# Reviewing a minibinder against N-acetyltransferase ycf52

The binder covers a surface of the cyanobacterial N-acetyltransferase ycf52 made of several strands, the loops beside them and one face of a helix. Aromatic side chains lie there among acidic and basic ones. The starting design was a 71-residue minibinder that met this surface with its first two helices.

Target sequence: MFSSSESSSSSSCQVEYEGYEGGGEESVSLNSRPSSSNNGRIFFSTDRDIDLYELEELCNAVGWSRRPLRKVKKAIQYSFLVVSMWQIRGNQRRLIGFARATSDHAFNATLWDVVVHPDFQNKGMGKALMKFIIKKLRSDDISNITLFADPHVVDFYRNLGFISDPEGIKGMFWYPD

Starting binder sequence: SEEEILERFLEELEQLFRDFDDNLEFAREFFKDNGGDEEDFEEYLEELPEFFGELFERIFENFLEDLEEAR

A model of the two together, with the target as the first chain:
Amino acid sequence: MFSSSESSSSSSCQVEYEGYEGGGEESVSLNSRPSSSNNGRIFFSTDRDIDLYELEELCNAVGWSRRPLRKVKKAIQYSFLVVSMWQIRGNQRRLIGFARATSDHAFNATLWDVVVHPDFQNKGMGKALMKFIIKKLRSDDISNITLFADPHVVDFYRNLGFISDPEGIKGMFWYPD
Amino acid sequence: SEEEILERFLEELEQLFRDFDDNLEFAREFFKDNGGDEEDFEEYLEELPEFFGELFERIFENFLEDLEEAR
């Protein structure tokens, strides 16, 4: 994010999620222990009714530039699937991750805005979020799942089974003059 | 129409139940992969309906509001 310019795509699949090699050994309960804080349970939802201010706070926490909320709302509306990841502690719930996919509902889906709050990175949460959204897309008989990864997170996605530049296929981008 | 409102509500419920099942499967796999305590898994099972229950309540309230506006 930091080196990304003012513009290209606020929807790139950049996650502040490097160095996740799974070496850590704490007895990590599904229910409990993101390292940084507190007892809380992690749940996923595909509900689109998400507080846009909370979503943008999550994105800002990973260093993304602010985006116009009107465009964020529109992006969610036209996404084939959104997945939000929540930490629940007693009566409090906190948005700690998000991903969305655009699709033709048949052949292709593309992942966008994959983000995990810094307090929850390097604890398996990004992998869990990705597995959840991939499973949802596969259950809808989508043939291909693609994304655009910043260089520093390529290995993260490769460990999930994504192939960079298969058979030399390249992403090509058009920018206005 | 009330029929369209009902159809949307039923679709949202189906999505909610699918999400419930997918969270359960995620929890079971994560717990299995990490050798988790069965007591922790049982606690997750107790909290899962509470999380989705809150979502159901909002979905149902929106449905009732939509029906009232359609009259």

Every structure and binding outcome here was computed, and none was measured. Each variant was made from the best design so far, called the template, and compared with it. All mutations were in the binder.

## 1. Glutamate 42 to glutamine

Changing glutamate 42 to glutamine, in helix 2, left predicted binding about the same. Neither side chain kept a lasting hold on the target, so removing the charge probably had little to disturb. The starting design remained the template.

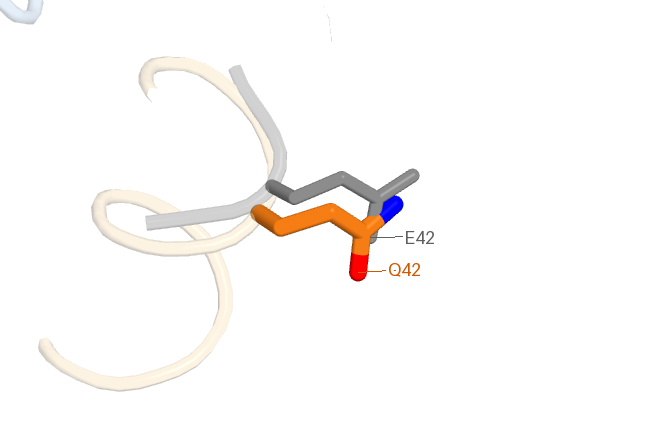
Glutamate 42 to glutamine, with the old side chain gray and the new one orange; target residues, blue in the close-ups, are too distant to be drawn here. The close-ups each come from a single predicted structure, whose polar contacts are dashed; only those that persist from model to model count as bonds in the text.

## 2. Alanine 27 to proline, glutamate 47 to leucine

With alanine 27 changed to proline and glutamate 47 to leucine, the variant ranked far lower and was dropped. Ala27 in helix 1 had only grazed the target's Leu30, while Glu47 in helix 2 had formed a salt bridge with its Arg41. The variant could not be placed reliably on the target, so its contacts are unknown. Proline tends to break helices and leucine cannot pair with a charge, so either could have been responsible.

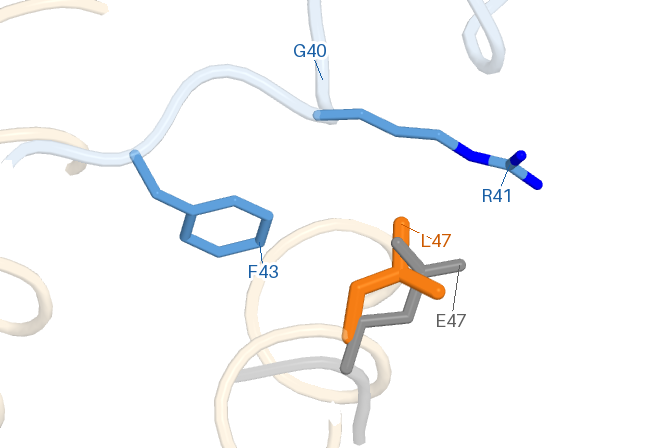
Glutamate 47 to leucine, with target Gly40, Arg41 and Phe43.

## 3. Aspartate 22 to glutamate, phenylalanine 26 to tryptophan

Mutating aspartate 22 to glutamate and phenylalanine 26 to tryptophan, both in helix 1, made no appreciable difference to predicted binding. Glu22 kept the salt bridge to target Lys136 but lost the one to Lys135. Trp26 still lay against target Phe44 and Ala128, and exchanged Leu30 for Ile42. The effects may have been small or may have cancelled, and the template stayed.

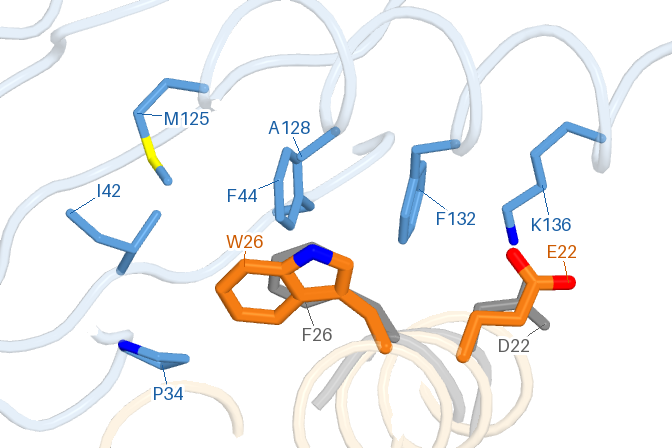
Phenylalanine 26 to tryptophan and aspartate 22 to glutamate, with target residues including Ile42, Phe44, Phe132 and Lys136.

## 4. Aspartate 19 to glutamate, aspartate 40 to glutamine

The pairing of aspartate 19 to glutamate with aspartate 40 to glutamine was predicted to bind far more weakly. In helix 1, Asp19 had hydrogen-bonded to the side chain and backbone of target Thr46 and formed a salt bridge with Lys136. The longer glutamate kept Thr46 but lost the bridge, and binder Asp22 stopped resting against that lysine. In helix 2, position 40 lost a backbone hydrogen bond with target Asn31. Either site could explain the drop, and neither mutation was kept.

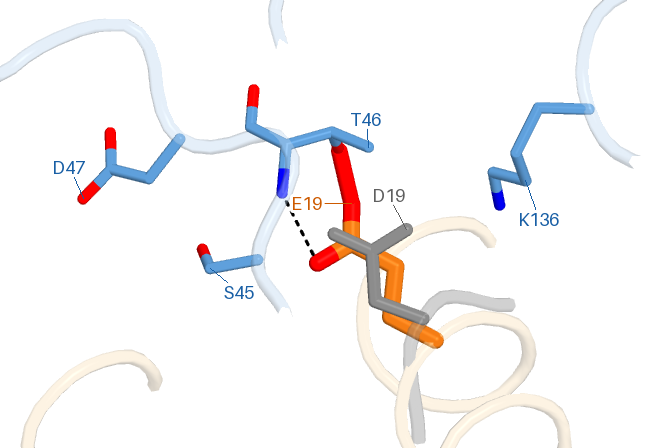
Aspartate 19 to glutamate, with target Ser45, Thr46, Asp47 and Lys136.

## 5. Leucine 55 to isoleucine

Leucine 55 to isoleucine, in helix 2, was predicted to strengthen binding. Leucine had only brushed target Ser45, Asp47 and Arg93, whereas isoleucine settled against Asp47. The two are the same size, so branching nearer the backbone probably gave a closer fit to this loop. Ile55 entered the template.

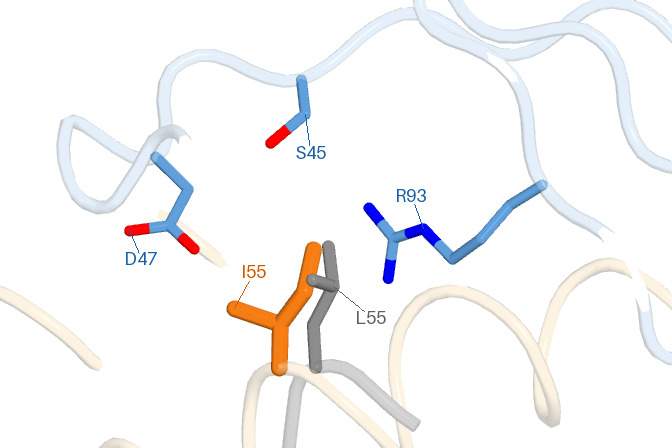
Leucine 55 to isoleucine, with target Ser45, Asp47 and Arg93.

## 6. Arginine 18 to glutamine, phenylalanine 26 to tryptophan

A variant combining arginine 18 to glutamine with phenylalanine 26 to tryptophan ranked higher and became the template. Arg18 in helix 1 had formed a salt bridge with target Asp140 but also sat near the positive Lys136. Neutral glutamine gave up both the bridge and the likely repulsion. Trp26 reached target Ile42 in place of Pro34, and binder Tyr44 gained a hydrogen bond to the Ile42 backbone. Tryptophan had brought no net gain in variant 3, but its partner mutation and template differed there, so credit cannot be divided.

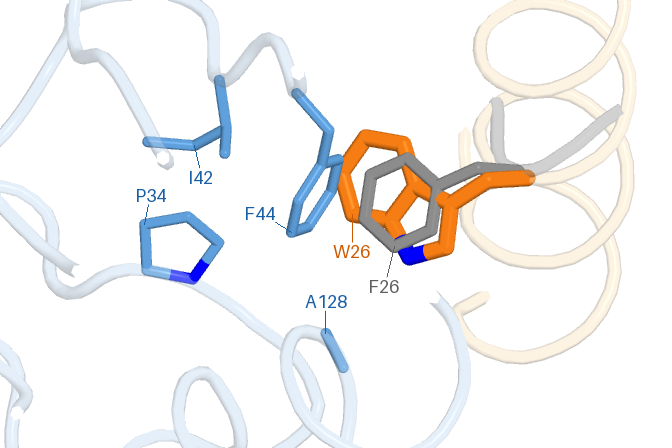
Phenylalanine 26 to tryptophan, with target Pro34, Ile42, Phe44 and Ala128.

## 7. Phenylalanine 51 to tyrosine, isoleucine 55 to valine

Predicted binding was weaker after phenylalanine 51 was changed to tyrosine and isoleucine 55 to valine. Phe51 in helix 2 had nestled among target Phe43, Ser45, Trp86, Ile88 and Arg93. Tyrosine added a hydrogen bond to Ser45 but lost Trp86 and Ile88, while binder Tyr44 came away from Phe43. Val55 still met Asp47. The hydroxyl may have drawn the ring off its hydrophobic seat, although the smaller valine could also have contributed. Both were discarded.

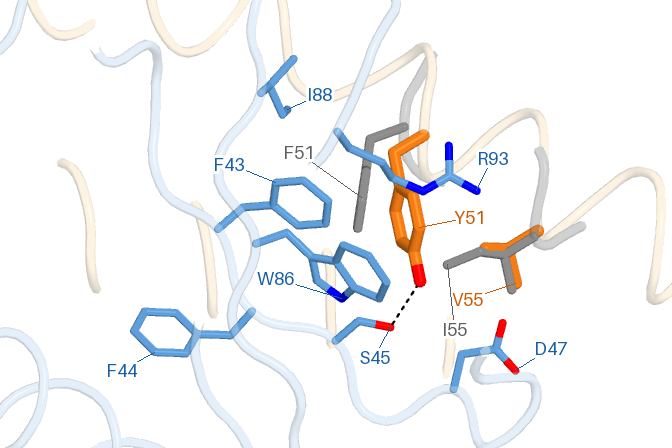
Phenylalanine 51 to tyrosine and isoleucine 55 to valine, with target residues including Phe43, Ser45, Asp47, Trp86 and Ile88.

## 8. Asparagine 34 to histidine, phenylalanine 51 to tryptophan

Together, asparagine 34 to histidine and phenylalanine 51 to tryptophan ranked far lower, leaving the template unchanged. Position 34 in helix 1 had no persistent partner before or after. Trp51 kept most of phenylalanine's contacts but lost target Ser45, and binder Ile55 parted from Asp47. The larger ring may have pushed helix 2 off the surface, though it was not tested alone.

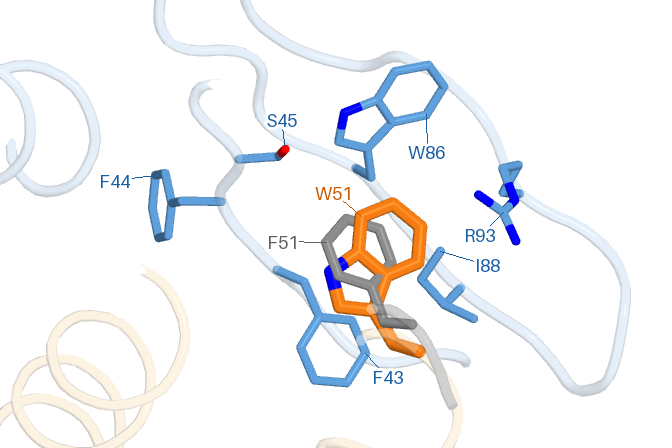
Phenylalanine 51 to tryptophan, with target Phe43, Phe44, Ser45, Trp86, Ile88 and Arg93.

## 9. Tryptophan 26 to arginine

Replacing tryptophan 26 with arginine was predicted to weaken binding. Arginine touched target Leu30 and Phe44 and hydrogen-bonded to the Ile42 backbone, but gave up the ring's packing against Ile42 and Ala128. Binder Tyr44 and Gln15 lost hydrogen bonds to target Ile42 and Thr46, respectively. Despite some new contacts elsewhere, a flexible, charged chain seemed a poor substitute on this hydrophobic patch. Trp26 stayed.

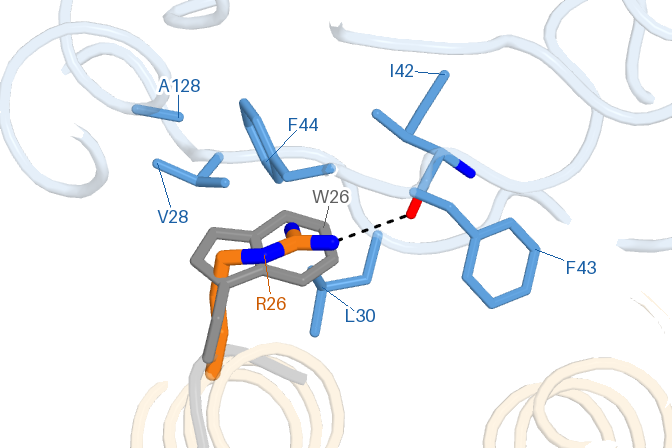
Tryptophan 26 to arginine, with target residues including Leu30, Ile42, Phe44 and Ala128.

## 10. Asparagine 34 to glutamine

Asparagine 34 to glutamine ranked about level with the template and was not adopted. The longer side chain reached target Arg33, where asparagine had found no regular partner. A contact with a flexible loop at the edge of the site was probably worth little.

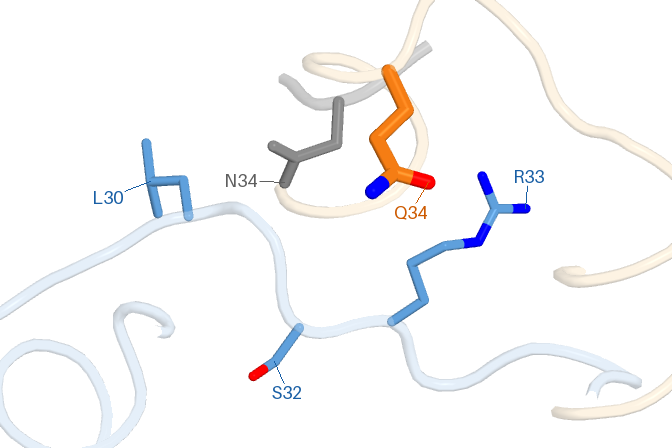
Asparagine 34 to glutamine, with target Leu30, Ser32 and Arg33.

## 11. Glutamate 43 to aspartate

Shortening glutamate 43 to aspartate, in helix 2, left predicted binding essentially unchanged. Both acids formed a salt bridge with target Arg41, whose long side chain could presumably accommodate either. The template kept Glu43.

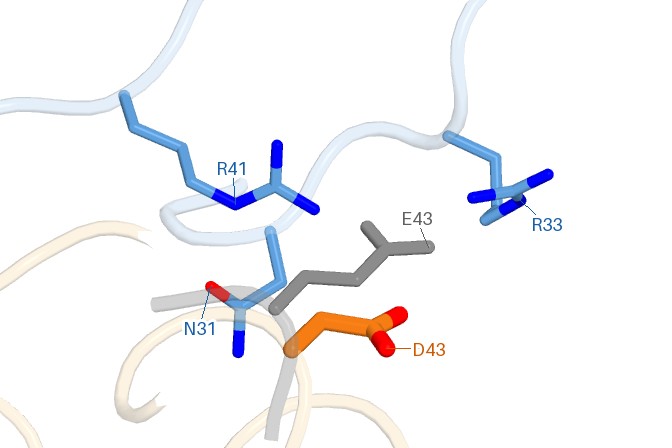
Glutamate 43 to aspartate, with target Asn31, Arg33 and Arg41.

## 12. Aspartate 19 to serine, isoleucine 55 to phenylalanine

Predicted binding was much weaker with aspartate 19 mutated to serine and isoleucine 55 to phenylalanine. Serine kept a hydrogen bond to target Thr46 but lost its backbone and the Lys136 salt bridge. Binder Gln15 also let go of Thr46, and Asp22 lost its bridge to target Lys135. Phe55 spread across target Ser45, Asp47 and Arg93, but that wider contact either failed to compensate or added crowding. The pair was set aside.

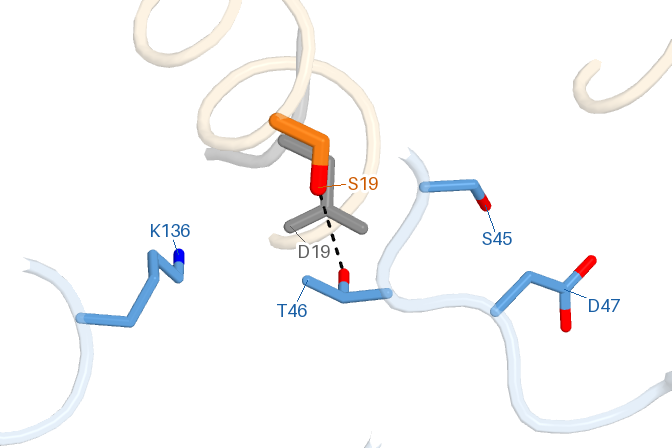
Aspartate 19 to serine, with target Ser45, Thr46, Asp47 and Lys136.

## 13. Aspartate 19 to asparagine, isoleucine 55 to valine

The variant carrying aspartate 19 to asparagine and isoleucine 55 to valine was predicted to bind far more weakly and was not kept. Asparagine hydrogen-bonded to target Thr46 and Lys136, but lacked the salt bridge and the bond to the Thr46 backbone. Val55 only skimmed Asp47. Glutamate, serine and asparagine at position 19 had all lost the Lys136 bridge, suggesting that aspartate's charge and length both mattered, though each came with a second mutation.

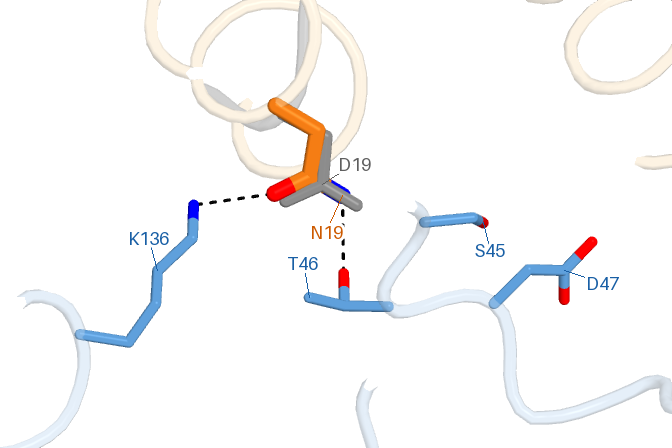
Aspartate 19 to asparagine, with target Ser45, Thr46, Asp47 and Lys136.

## 14. Glutamine 15 to serine, aspartate 22 to leucine

Glutamine 15 to serine and aspartate 22 to leucine, both in helix 1, gave stronger predicted binding and were carried forward. Ser15 kept a hydrogen bond to target Thr46, lost the one to its backbone and added bonds to Lys136. Leu22 gave up salt bridges with Lys135 and Lys136, instead lying against both lysines as well as Phe132. Binder Gln18 gained a hydrogen bond to Lys136, and Asp19 reached Phe132. Leucine plausibly suited the aromatic ring and the lysines' hydrocarbon stems while its neighbors satisfied the Lys136 charge, but the gain belongs to the pair.

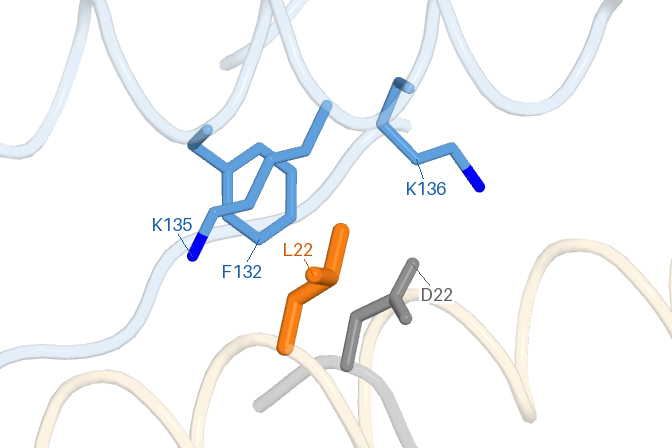
Aspartate 22 to leucine, with target Phe132, Lys135 and Lys136.

## 15. Arginine 58 to tyrosine

With arginine 58 in helix 2 changed to tyrosine, the design ranked lower. Arginine had formed salt bridges with target Asp47 and Asp49, whereas tyrosine made no lasting contact. New contacts from binder Gln18 and Phe30 apparently could not replace the charge pairing with this acidic loop, and Arg58 was retained.

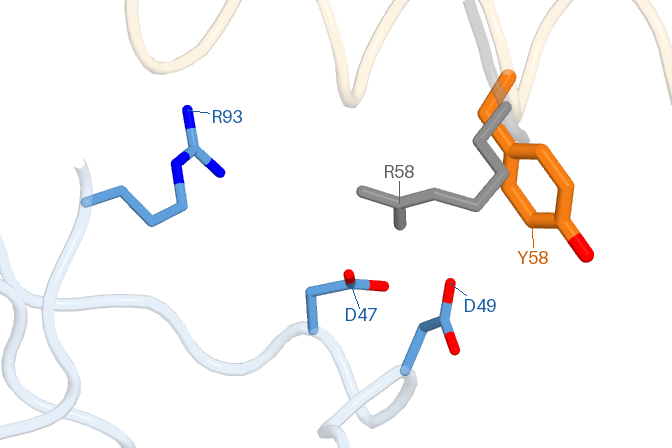
Arginine 58 to tyrosine, with target Asp47, Asp49 and Arg93.

## 16. Tyrosine 44 to tryptophan

Tyrosine 44 to tryptophan, in helix 2, neither strengthened nor weakened predicted binding noticeably. Tryptophan preserved the hydrogen bond to the target's Ile42 backbone and the contact with Phe43, and also reached Arg41. Either aromatic hydrogen-bond donor seemed able to serve, and the template kept tyrosine.

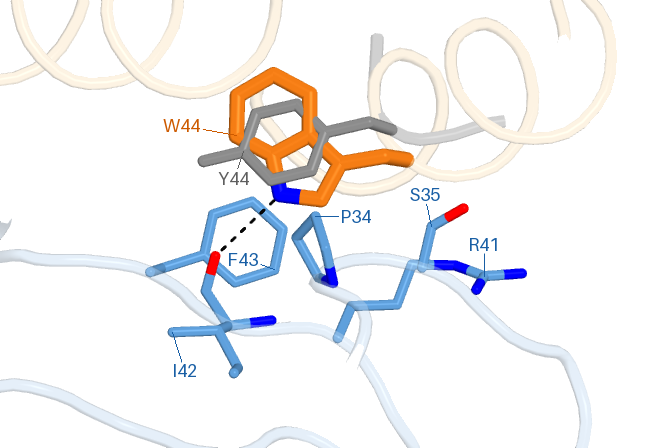
Tyrosine 44 to tryptophan, with target residues including Arg41, Ile42 and Phe43.

## 17. Glutamate 50 to alanine, phenylalanine 52 to methionine

Changing glutamate 50 to alanine and phenylalanine 52 to methionine, both in helix 2, gave about the same rank, and the template stood. Position 50 stayed disengaged from the target. Phe52 had lightly touched target Phe44 and Ser45, and methionine brushed only Phe44, so little was probably at stake.

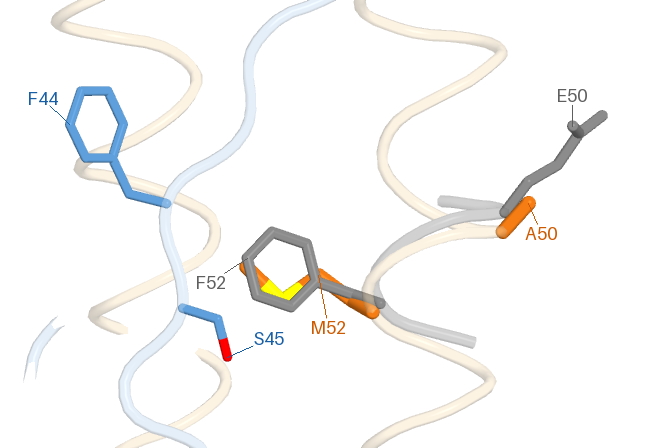
Phenylalanine 52 to methionine and glutamate 50 to alanine, with target Phe44 and Ser45.

## The final design

Variant 14 was the best overall, ranking far higher than the start with a confidently predicted interface. It differed from the start at Ser15, Gln18, Leu22, Trp26 and Ile55.

Final binder sequence: SEEEILERFLEELESLFQDFDLNLEWAREFFKDNGGDEEDFEEYLEELPEFFGEIFERIFENFLEDLEEAR

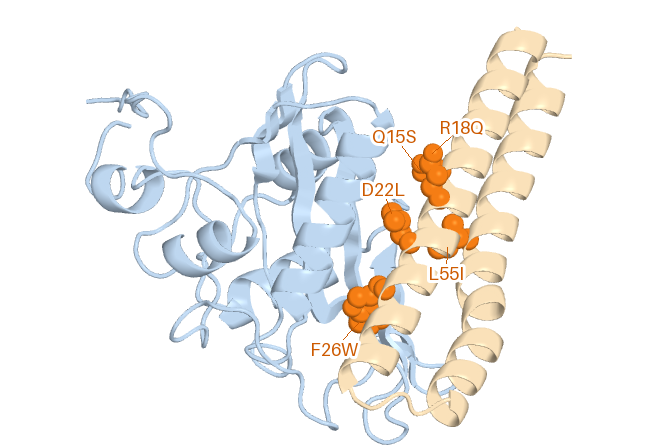
The final complex, with the target pale blue, the binder pale orange and the side chains that differ from the start as orange spheres.

## What the predictions favor on this target

On helix 1, the predictions favored Asp19 linking target Thr46 and Lys136, flanked by neutral polar residues at binder positions 15 and 18. Leucine at 22 suited target Phe132 and the adjacent lysines, and a large aromatic at 26 covered Ile42, Phe44 and Ala128. Most of these preferences came from paired mutations and are therefore tentative.

On helix 2, they favored phenylalanine at 51 against target Phe43, Trp86 and Ile88, isoleucine at 55 against Asp47, and arginine at 58 facing Asp47 and Asp49. Tyrosine or tryptophan served at 44, and acids at 43 and 47 paired with target Arg41. Binder positions 42, 50 and 52 tolerated the changes tried, as did 34 with glutamine.

The clearest things to avoid were arginine on the hydrophobic patch beneath position 26 and the loss of charge at 58. Replacing Asp19, enlarging Phe51, or combining a helix proline with the loss of Glu47 also accompanied weaker predicted binding.